The target is a bacterial 2-oxo-4-hydroxy-4-carboxy-5-ureidoimidazoline decarboxylase.

Target sequence: MTSPGLERFNTASDEAVRRLLLGCADVPRWADEVAAGRPYADVEAALRAARTAAEPWTDGEVDAALARHPRIGERAEGQARDAAHSRREQSGVDPADTDVARRLREGNRAYEDRFGHVFLIRAAGRSAAEILAALDQRLTHDPETERRTAAEQLREIAVLRLQGELA

Starting minibinder: SKKEEIEAIALILMEYFLKDMGFSEEEIKEIMSKGEDAEDLVKYLRKNYPKKGLEKYLNEFEEELKKIQ

Computed backbone of the complex, before any changes:
Amino acid sequence: MTSPGLERFNTASDEAVRRLLLGCADVPRWADEVAAGRPYADVEAALRAARTAAEPWTDGEVDAALARHPRIGERAEGQARDAAHSRREQSGVDPADTDVARRLREGNRAYEDRFGHVFLIRAAGRSAAEILAALDQRLTHDPETERRTAAEQLREIAVLRLQGELA
Amino acid sequence: SKKEEIEAIALILMEYFLKDMGFSEEEIKEIMSKGEDAEDLVKYLRKNYPKKGLEKYLNEFEEELKKIQ
């Protein structure tokens, strides 16, 4: 199914489309492969190409792309301070059941401290509880497993961003 | 309070959503300043960013907000 966004994508200059794709994921080899597949017959075809292009991304590509992603809210230090303060004032309450916001902030900080990069997850369509569960699970990963998991999320986010551009 | 905790959760989810949609850290800071709660921010986004293709995801986000009420 062709949309105005898809028509613009299919007919844009190589330079313009590469810039757009790098905004979806800062992985030049991926961007070049998706661009080279134009014209796409419909949005699904473009998204299918985006899901598979340049697979697998190299460790260097993943590390570079992760380094460019913004962190959640203010720097983790500021949010960790707020979370620590809230925890101390929260006496007699089970933190796992009553302070999801604090756990999200603390989990993001713990993740960044352990792995050295931002916690990435395709959050659209996930509840706060699902994001917390993912944080808890991914904190148990060894570094190589987590790099692959983060790469999967980078690609899912890239597909999400492209879908928004092609609408 | 529980109402304040629910709103804090909603605002954190909004930040995740904005990062996924490709907003920069500076854009997110500005957007987060435009309303007092997540519902205000959804209205702001619908009004001011219609070309980003956000409508489907804003609808999904609002459904998640209802679940944490």
């Amino acid at each position: 199914m062709t949309s105005p966004g898809l028509e613009r994508f299919n007919t844009a200059s190589d330079e313009a489309v590469r810039r757009l794709l790098l905004g979806c994921a800062d992985v030049p080899r991926w961007a070049d492969e998706v661009a080279a597949g134009r014209p796409y017959a419909d949005v699904e075809a473009a998204l299918r190409a985006a899901r598979t292009a340049a697979e697998p991304w190299t460790d260097g590509e993943v590390d570079a792309a992760l380094a460019r992603h913004p962190r959640i809210g203010e720097r983790a230090e500021g949010q960790a301070r707020d979370a620590a303060h809230s925890r101390r004032e929260q006496s007699g309450v089970d933190p796992a059941d009553t302070d999801v916001a604090r756990r999200l902030r603390e989990g993001n900080r713990a993740y960044e401290d352990r792995f050295g990069h931002v916690f990435l997850i395709r959050a659209a369509g996930r509840s706060a509880a699902e994001i917390l569960a993912a944080l808890d699970q991914r904190l148990t990963h060894d570094p190589e497993t987590e790099r692959r998991t983060a790469a999967e999320q980078l690609r899912e986010i890239a597909v999400l961003r492209l879908q928004g551009e092609l609408a | 309070s529980k109402k304040e905790e629910i709103e804090a959760i909603a605002l954190i989810l909004m930040e995740y959503f904005l990062k996924d949609m490709g907003f920069s850290e500076e854009e997110i800071k500005e957007i987060m300043s435009k309303g007092e709660d997540a519902e205000d921010l959804v209205k702001y986004l619908r009004k001011n960013y219609p070309k980003k293709g956000l409508e489907k995801y804003l609808n999904e986000f609002e459904e998640e907000l209802k679940k944490i009420q």

Every structure and outcome here is a prediction, and none rests on a binding measurement.

## Variant 1: Ile9Thr + Lys19Gln

Both replacements fall in the binder's first helix. Ile9 rests against the target's Val100 and Ala101, while Lys19 lies along the target's Pro70–Ile72 loop, hydrogen bonding to the backbone of Pro70 and Arg71.

The variant scores above the starting design and becomes the template, the design on which further replacements are made. The binder shifts, Thr9 only grazes the target, and Gln19 keeps the bond to Pro70 but not Arg71. Binder Glu15 also gains contact with target Ile72. Better overall seating may be the reason, though neither replacement can be credited alone.

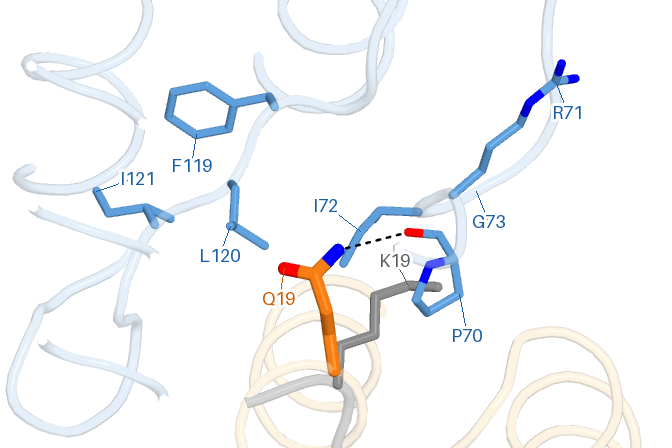
Lys19Gln near target Pro70, Arg71 and Ile72, with the old side chain in gray, the new one in orange and target residues in blue. Here and below, any dashes link polar atoms that lie close in one sampled model; the text goes by what most predictions agree on, which may be fewer bonds.

## Variant 2: Tyr16Val

Tyr16, also in the first helix, nestles among the target's Ile72, Phe119, Ile121, Ala123 and Ile131 and hydrogen bonds to its Asn108.

With valine here, the design scores far below the template. Of those partners only Ile72 and Ala123 remain, and the binder moves. Valine is hydrophobic, but it is probably too short to fill this pocket, and it has no hydroxyl to offer Asn108.

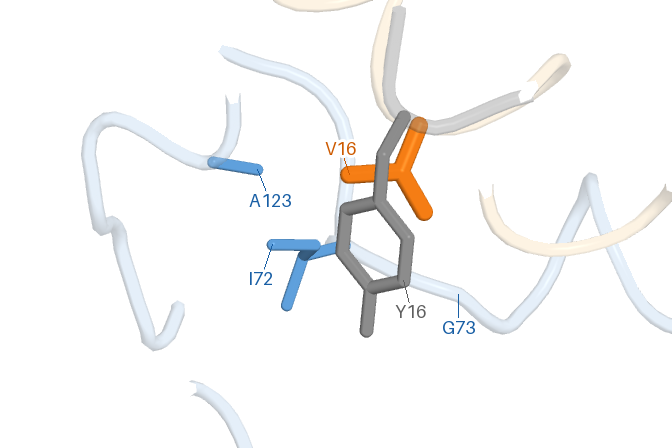
Tyr16Val near target Ile72, Gly73 and Ala123, with the old binder overlaid on the new pose.

## Variant 3: Phe17Tyr

The binder's next residue, Phe17, has no steady contact with the target. Tyrosine adds just a hydroxyl to its ring.

This variant scores above the template and takes its place. Tyr17 settles against target Ala123 and Ala124 and hydrogen bonds to the backbone of Gly125. Loops often leave backbone groups available for bonding, and the hydroxyl likely uses one to anchor the ring.

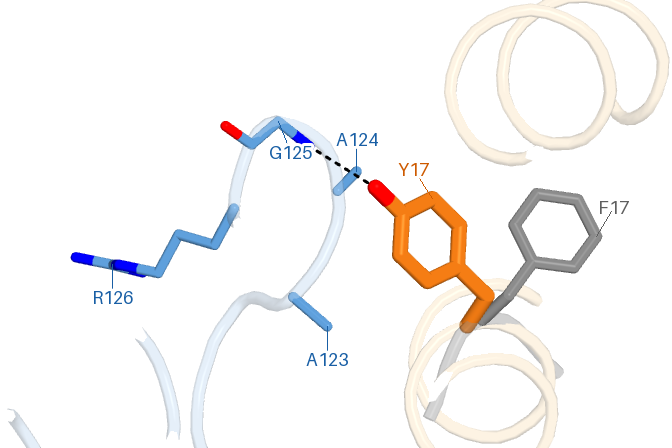
Phe17Tyr beside the target loop from Ala123 to Arg126.

## Variant 4: Glu25Ala

In the binder's second helix, Glu25 touches target Pro70 and sits near Glu74, a target residue of the same charge.

Alanine scores below the template. It still meets Pro70, but binder Gln19 trades its bond to that residue for one to target His69, and Tyr16 of the binder loses target Leu104. Any relief from charge repulsion seems to be outweighed by these rearrangements.

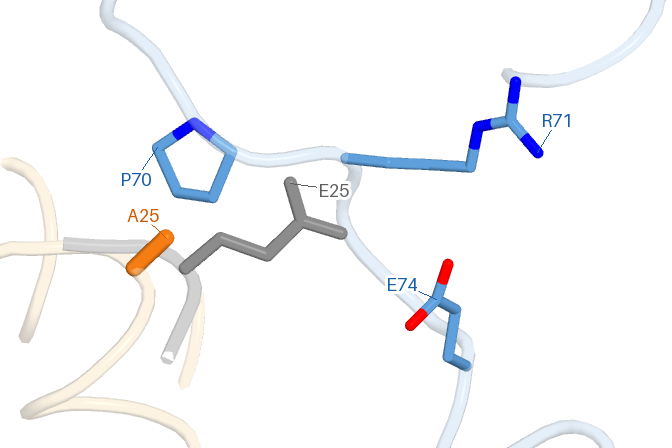
Glu25Ala with target Pro70, Arg71 and Glu74.

## Variant 5: Leu11Tyr + Glu64Leu

Leu11 in the first helix only brushes target Arg75. Glu64, in the fourth helix, lies against target Arg126 and Ser127.

Together the replacements score far below the template. Neither new side chain holds a steady contact, and binder Tyr17 loses its bond to target Gly125. A loosened hold on that loop is a plausible cause, but the pair does not reveal which replacement is responsible.

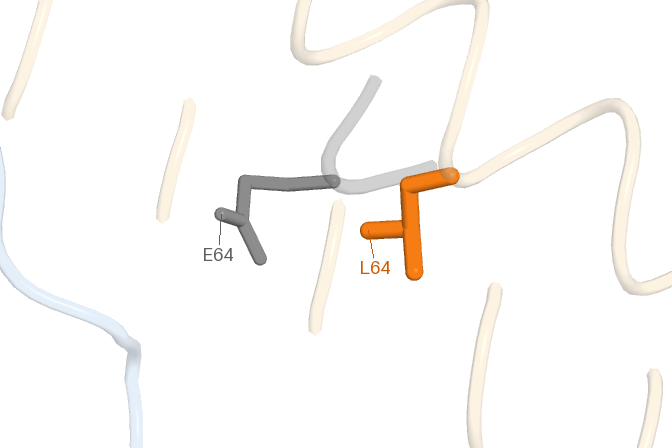
Glu64Leu, with the old binder overlaid on the new pose and no target residue near enough to draw.

## Variant 6: Lys2Trp + Thr9Leu

Lys2, near the start of the first helix, has no regular partner, while Thr9 touches target Val100 in the current template.

The resulting design scores far below that template. Trp2 skims target Arg87, and Leu9 reaches target Val100, Ala101 and Ala128. Further along, binder Tyr16 loses target Leu104, and binder Tyr17 its bond to target Gly125. Extra bulk at one end of the helix may unsettle the tyrosines, though either replacement could be the cause.

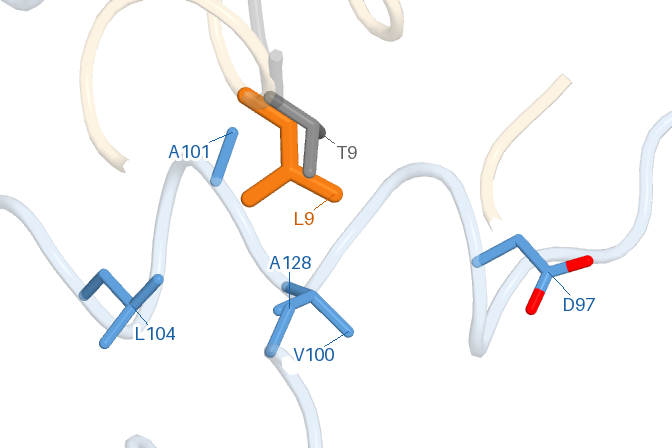
Thr9Leu among target Val100, Ala101, Leu104 and Ala128.

## Variant 7: Met32Trp + Gly53Trp

Met32 in the second helix leans on target Arg75 and bonds to it through its own backbone. Gly53 in the fourth helix just reaches target Gly164.

This pair scores far below the template. Trp32 keeps the Arg75 interactions and Trp53 rests on Gly164, while binder Ile12 loses target Ile72. Such modest contact changes do not explain so large a drop.

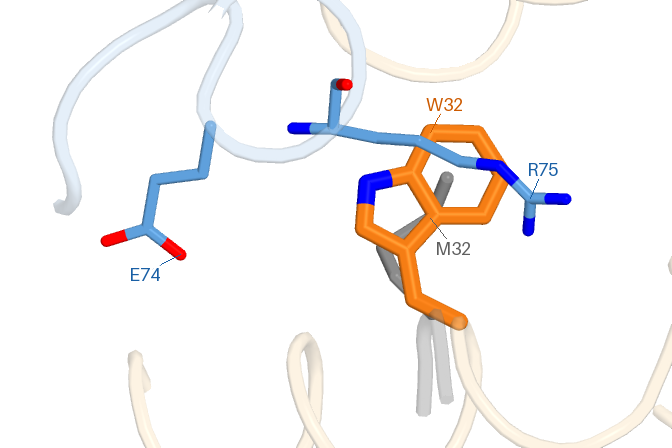
Met32Trp next to target Glu74 and Arg75.

## Variant 8: Glu25Arg + Ile28Leu

Glu25 and Ile28 both meet target Pro70 from the second helix. Arginine reverses the charge near target Glu74, and leucine moves a side-chain branch.

The combination scores below the template. Arg25 stays on Pro70, but Leu28 hardly reaches it and binder Gln19 no longer lies against it. A new salt bridge between binder Lys51 and target Glu165 apparently cannot make up for a looser fit around the proline.

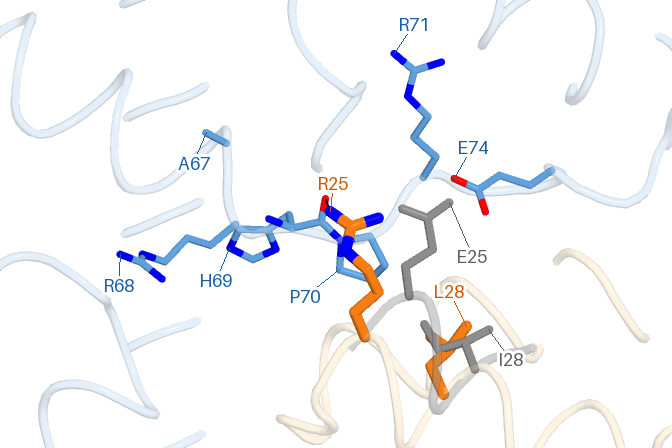
Glu25Arg + Ile28Leu around target His69, Pro70, Arg71 and Glu74.

## Variant 9: Glu15Arg + Asp20Asn

From the first helix, Glu15 touches target Ile72 and bonds to the backbone of Gly73. Asp20 contacts the target's Arg122, Ala123 and Leu160 and bonds to the backbone of Ala123 and Ala124.

The variant scores about level with the template, which is kept. In a shifted pose, Arg15 has no steady partner, while Asn20 bonds to the target backbone at Ile121 and Ala123. Asparagine can donate as well as accept hydrogen bonds, so its new arrangement may offset losses elsewhere, but the separate effects are unknown.

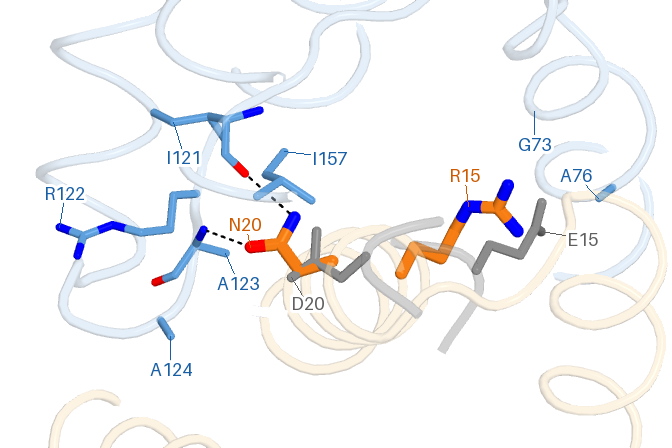
Glu15Arg + Asp20Asn with target Gly73 and the Ile121–Ala124 stretch.

## Variant 10: Leu13Tyr

Leu13, in the middle of the first helix, makes a nonpolar contact with target Ala128.

Tyrosine at this position scores below the template. It touches more of the target, including Arg126, Ser127, Ala128 and Ile131, and bonds to the Arg126 backbone. However, binder Tyr17 loses its bond to target Gly125, and binder Glu64 parts from Arg126. The larger ring probably gains its contacts at the expense of its neighbors.

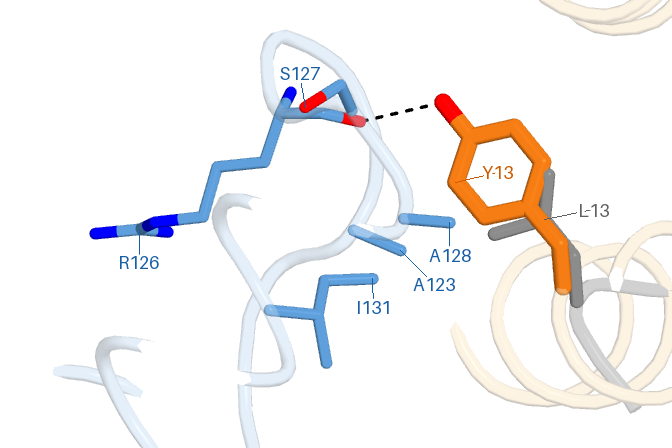
Leu13Tyr against target Arg126, Ser127, Ala128 and Ile131.

## Variant 11: Ser24Gln

Ser24 sits in the loop between the binder's first two helices, in glancing contact with target Pro70.

The glutamine version scores below the template. Its only contact is an equally faint one with target Arg68, so the interface offers no clear explanation. Serine often caps the start of a helix, and the cost may lie within the binder.

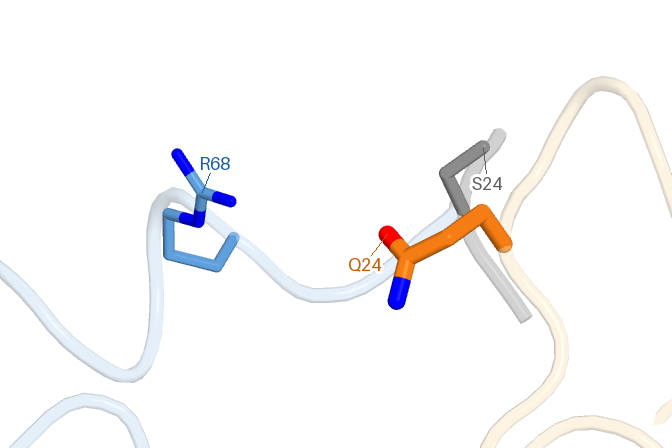
Ser24Gln near target Arg68.

## Variant 12: Tyr17Met

Binder Tyr17 covers target Ala123 and Ala124 and bonds to the Gly125 backbone. Methionine exchanges the ring for a flexible chain.

This design scores below the template. Met17 finds no lasting contact, and the binder's Ile12 and Glu15 both lose target Ile72. Since phenylalanine also failed to engage here, the site seems to favor a ring tipped with a hydroxyl over hydrophobic bulk alone.

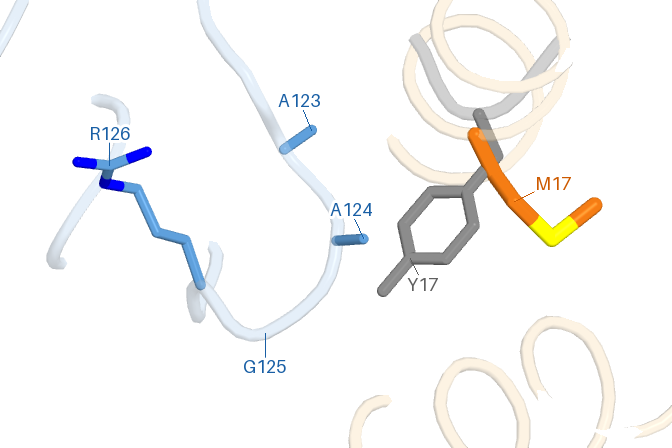
Tyr17Met beside target Ala123, Ala124, Gly125 and Arg126.

## Variant 13: Phe23Trp

Phe23, in the loop after the binder's first helix, only grazes target Pro70.

Enlarging it to tryptophan gives a design that scores below the template. Trp23 engages Pro70 no better, and the backbone bond from binder Met32 to target Arg75 disappears. The bigger ring may disturb how the second helix sits, though the contacts say little.

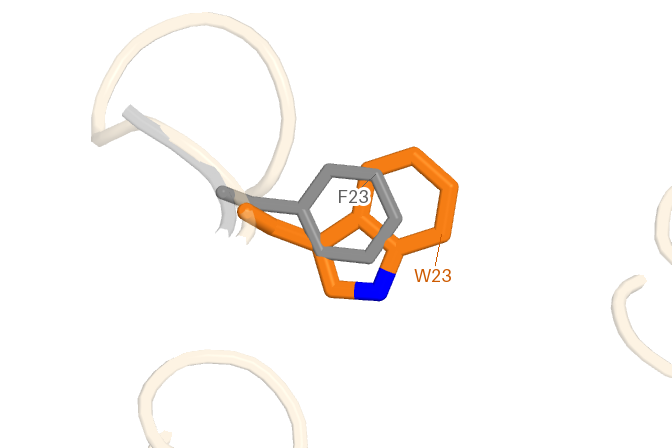
Phe23Trp, with no target residue close enough to show.

## Variant 14: Glu60Tyr

Glu60 in the fourth helix lies at the fringe of the interface, lightly touching target Ala124 and Gly125.

Tyrosine scores roughly even with the template and is not carried forward. Its ring makes fuller contact with both residues, while binder Met32 loses its backbone bond to target Arg75. There appears to be room here for a large side chain, but no net reward.

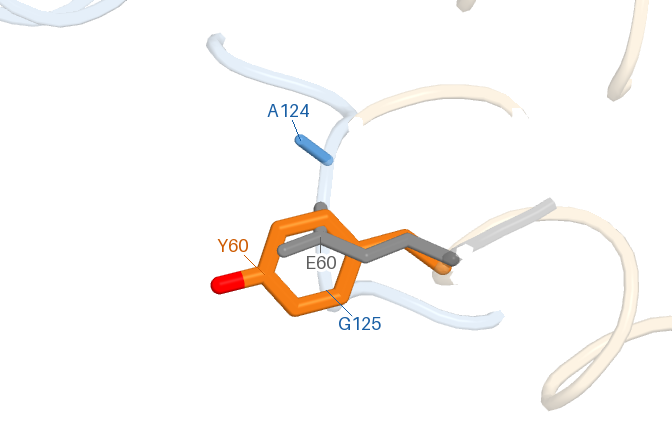
Glu60Tyr next to target Ala124 and Gly125.

## Variant 15: Tyr16Arg + Glu60Asp

Binder Tyr16 fills its hydrophobic pocket, which now includes target Leu104, and bonds to target Asn108. Binder Glu60 skims target Ala124 and Gly125.

The pair scores far below the template. Arg16 keeps the Asn108 bond and adds one to the backbone of target Phe119, yet loses the target's Leu104, Ile121, Ala123 and Ile131. Asp60 has no steady contact. Given the valine result, a poorly filled pocket, now holding a charge, is the likelier cause, although Asp60 may contribute.

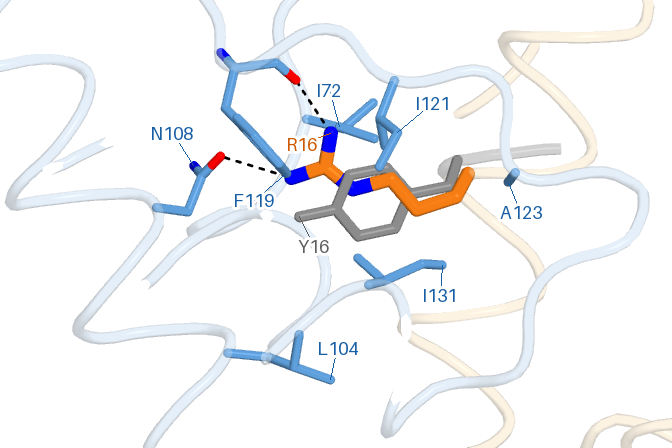
Tyr16Arg among target Ile72, Leu104, Asn108, Phe119 and Ile121.

## Variant 16: Leu13Lys

This replacement puts a positive charge where binder Leu13 meets target Ala128.

Lysine scores far below the template. It bonds to the backbone of target Arg126 but gives up Ala128, and the first helix also loses contacts with target Val100 and Ile72. As with tyrosine here, a new hydrogen bond seems a poor exchange for leucine's compact, nonpolar fit.

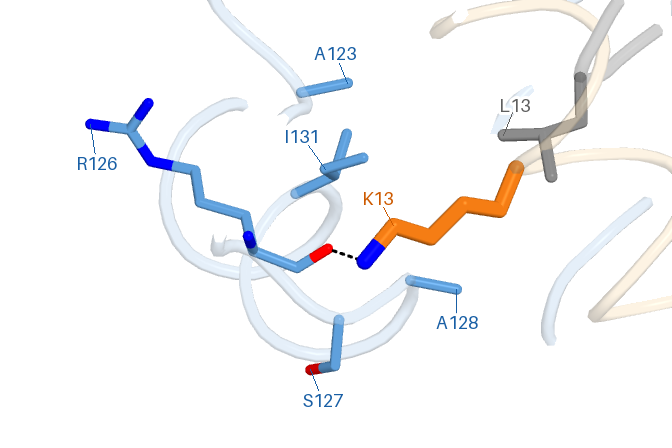
Leu13Lys with target Arg126, Ser127, Ala128 and Ile131.

## Variant 17: Tyr57Ile

In the binder's fourth helix, Tyr57 lies against target Ala124 and Leu160.

Isoleucine scores above the template, making this the new template. Ile57 keeps only Leu160, and binder Met32 loses its backbone bond to target Arg75, so the contacts do not explain the gain. A smaller aliphatic side chain may suit Leu160 while leaving more room for the neighboring target loop.

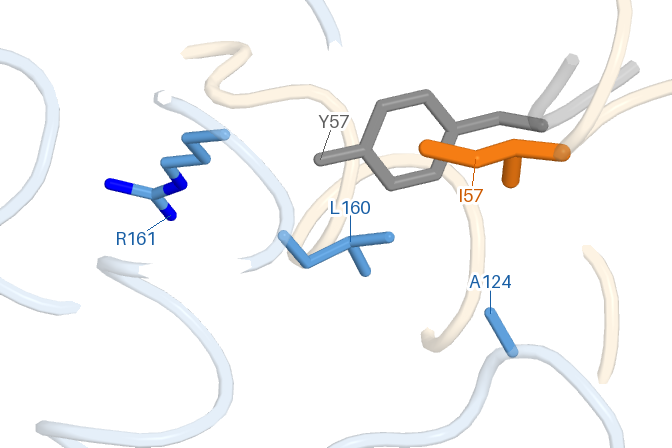
Tyr57Ile near target Ala124, Leu160 and Arg161.

## Variant 18: Glu15His

Binder Glu15 still rests on target Ile72 and hydrogen bonds to the Gly73 backbone.

With histidine, the variant scores below the template. His15 loses that bond and scarcely reaches Ile72, and the backbone bond from binder Asp20 to target Arg161 also goes. Glutamate may suit this loop better, but its bond does not look indispensable, since variant 9 lacked it and held level with Asn20 present.

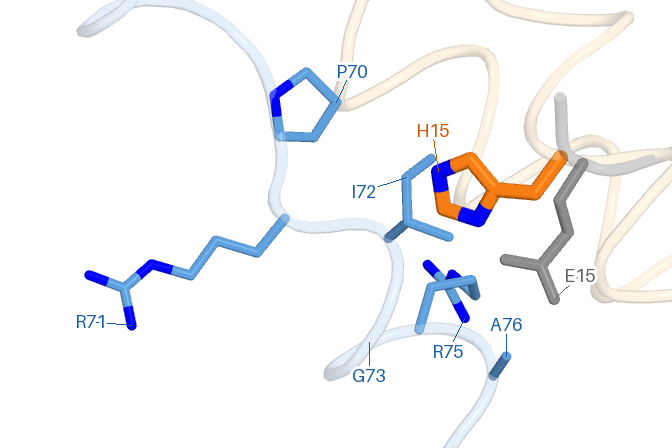
Glu15His along the target loop containing Pro70, Ile72 and Gly73.

## Variant 19: Glu64Gln

Binder Glu64 lies along target Arg126 and Ser127. Glutamine has nearly the same shape without the charge.

The two designs score about the same, and the template stays. Gln64 retains both contacts and adds a bond to the Ser127 backbone, while binder Tyr16 loses target Ala123. A negative charge therefore seems unnecessary here, even beside an arginine.

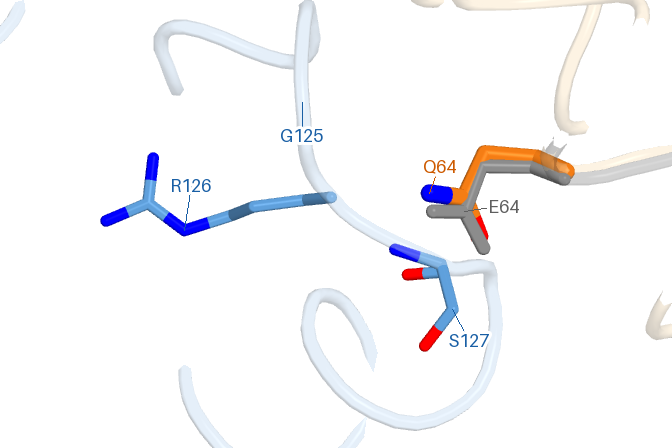
Glu64Gln beside target Gly125, Arg126 and Ser127.

## What the predictions favor

The best design is variant 17, which carries Ile9Thr + Phe17Tyr + Lys19Gln + Tyr57Ile. It scores far above the starting design, and its interface is predicted with confidence.

Final sequence: SKKEEIEATALILMEYYLQDMGFSEEEIKEIMSKGEDAEDLVKYLRKNYPKKGLEKILNEFEEELKKIQ

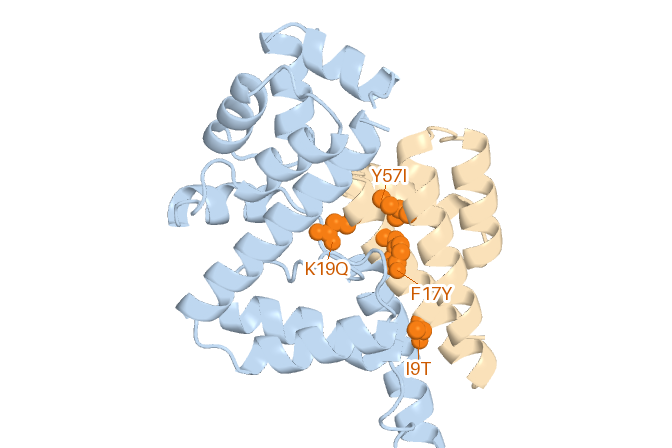
The final complex, with the target in pale blue, the binder in pale orange and side chains that differ from the start as orange spheres.

In the models, the binder's first helix carries most of the interface. The predictions favor tyrosine at position 16, where the ring fills a hydrophobic pocket and the hydroxyl reaches target Asn108. They also favor tyrosine at 17, bonding to the backbone of the target's Ala123–Arg126 loop. Beside these, binder Ile12 and Leu13 supply nonpolar contacts, while the polar Glu15, Gln19 and Asp20 hydrogen bond to the flanking target loops. Thr9 and Gln19 are supported only as a pair.

Around that core, the preferred binder keeps Glu25 and Ile28 against target Pro70 and places a compact hydrophobic residue at 57 against target Leu160. The edge is more forgiving, accepting glutamate or tyrosine at binder position 60 and glutamate or glutamine at 64.

The predictions argue against a small side chain at binder position 16, and probably a charged one. They also disfavor losing the hydroxyl at 17, adding bulk or charge at 13, and enlarging loop residues 23 and 24. Added contacts tend not to pay when they displace those the two tyrosines already make.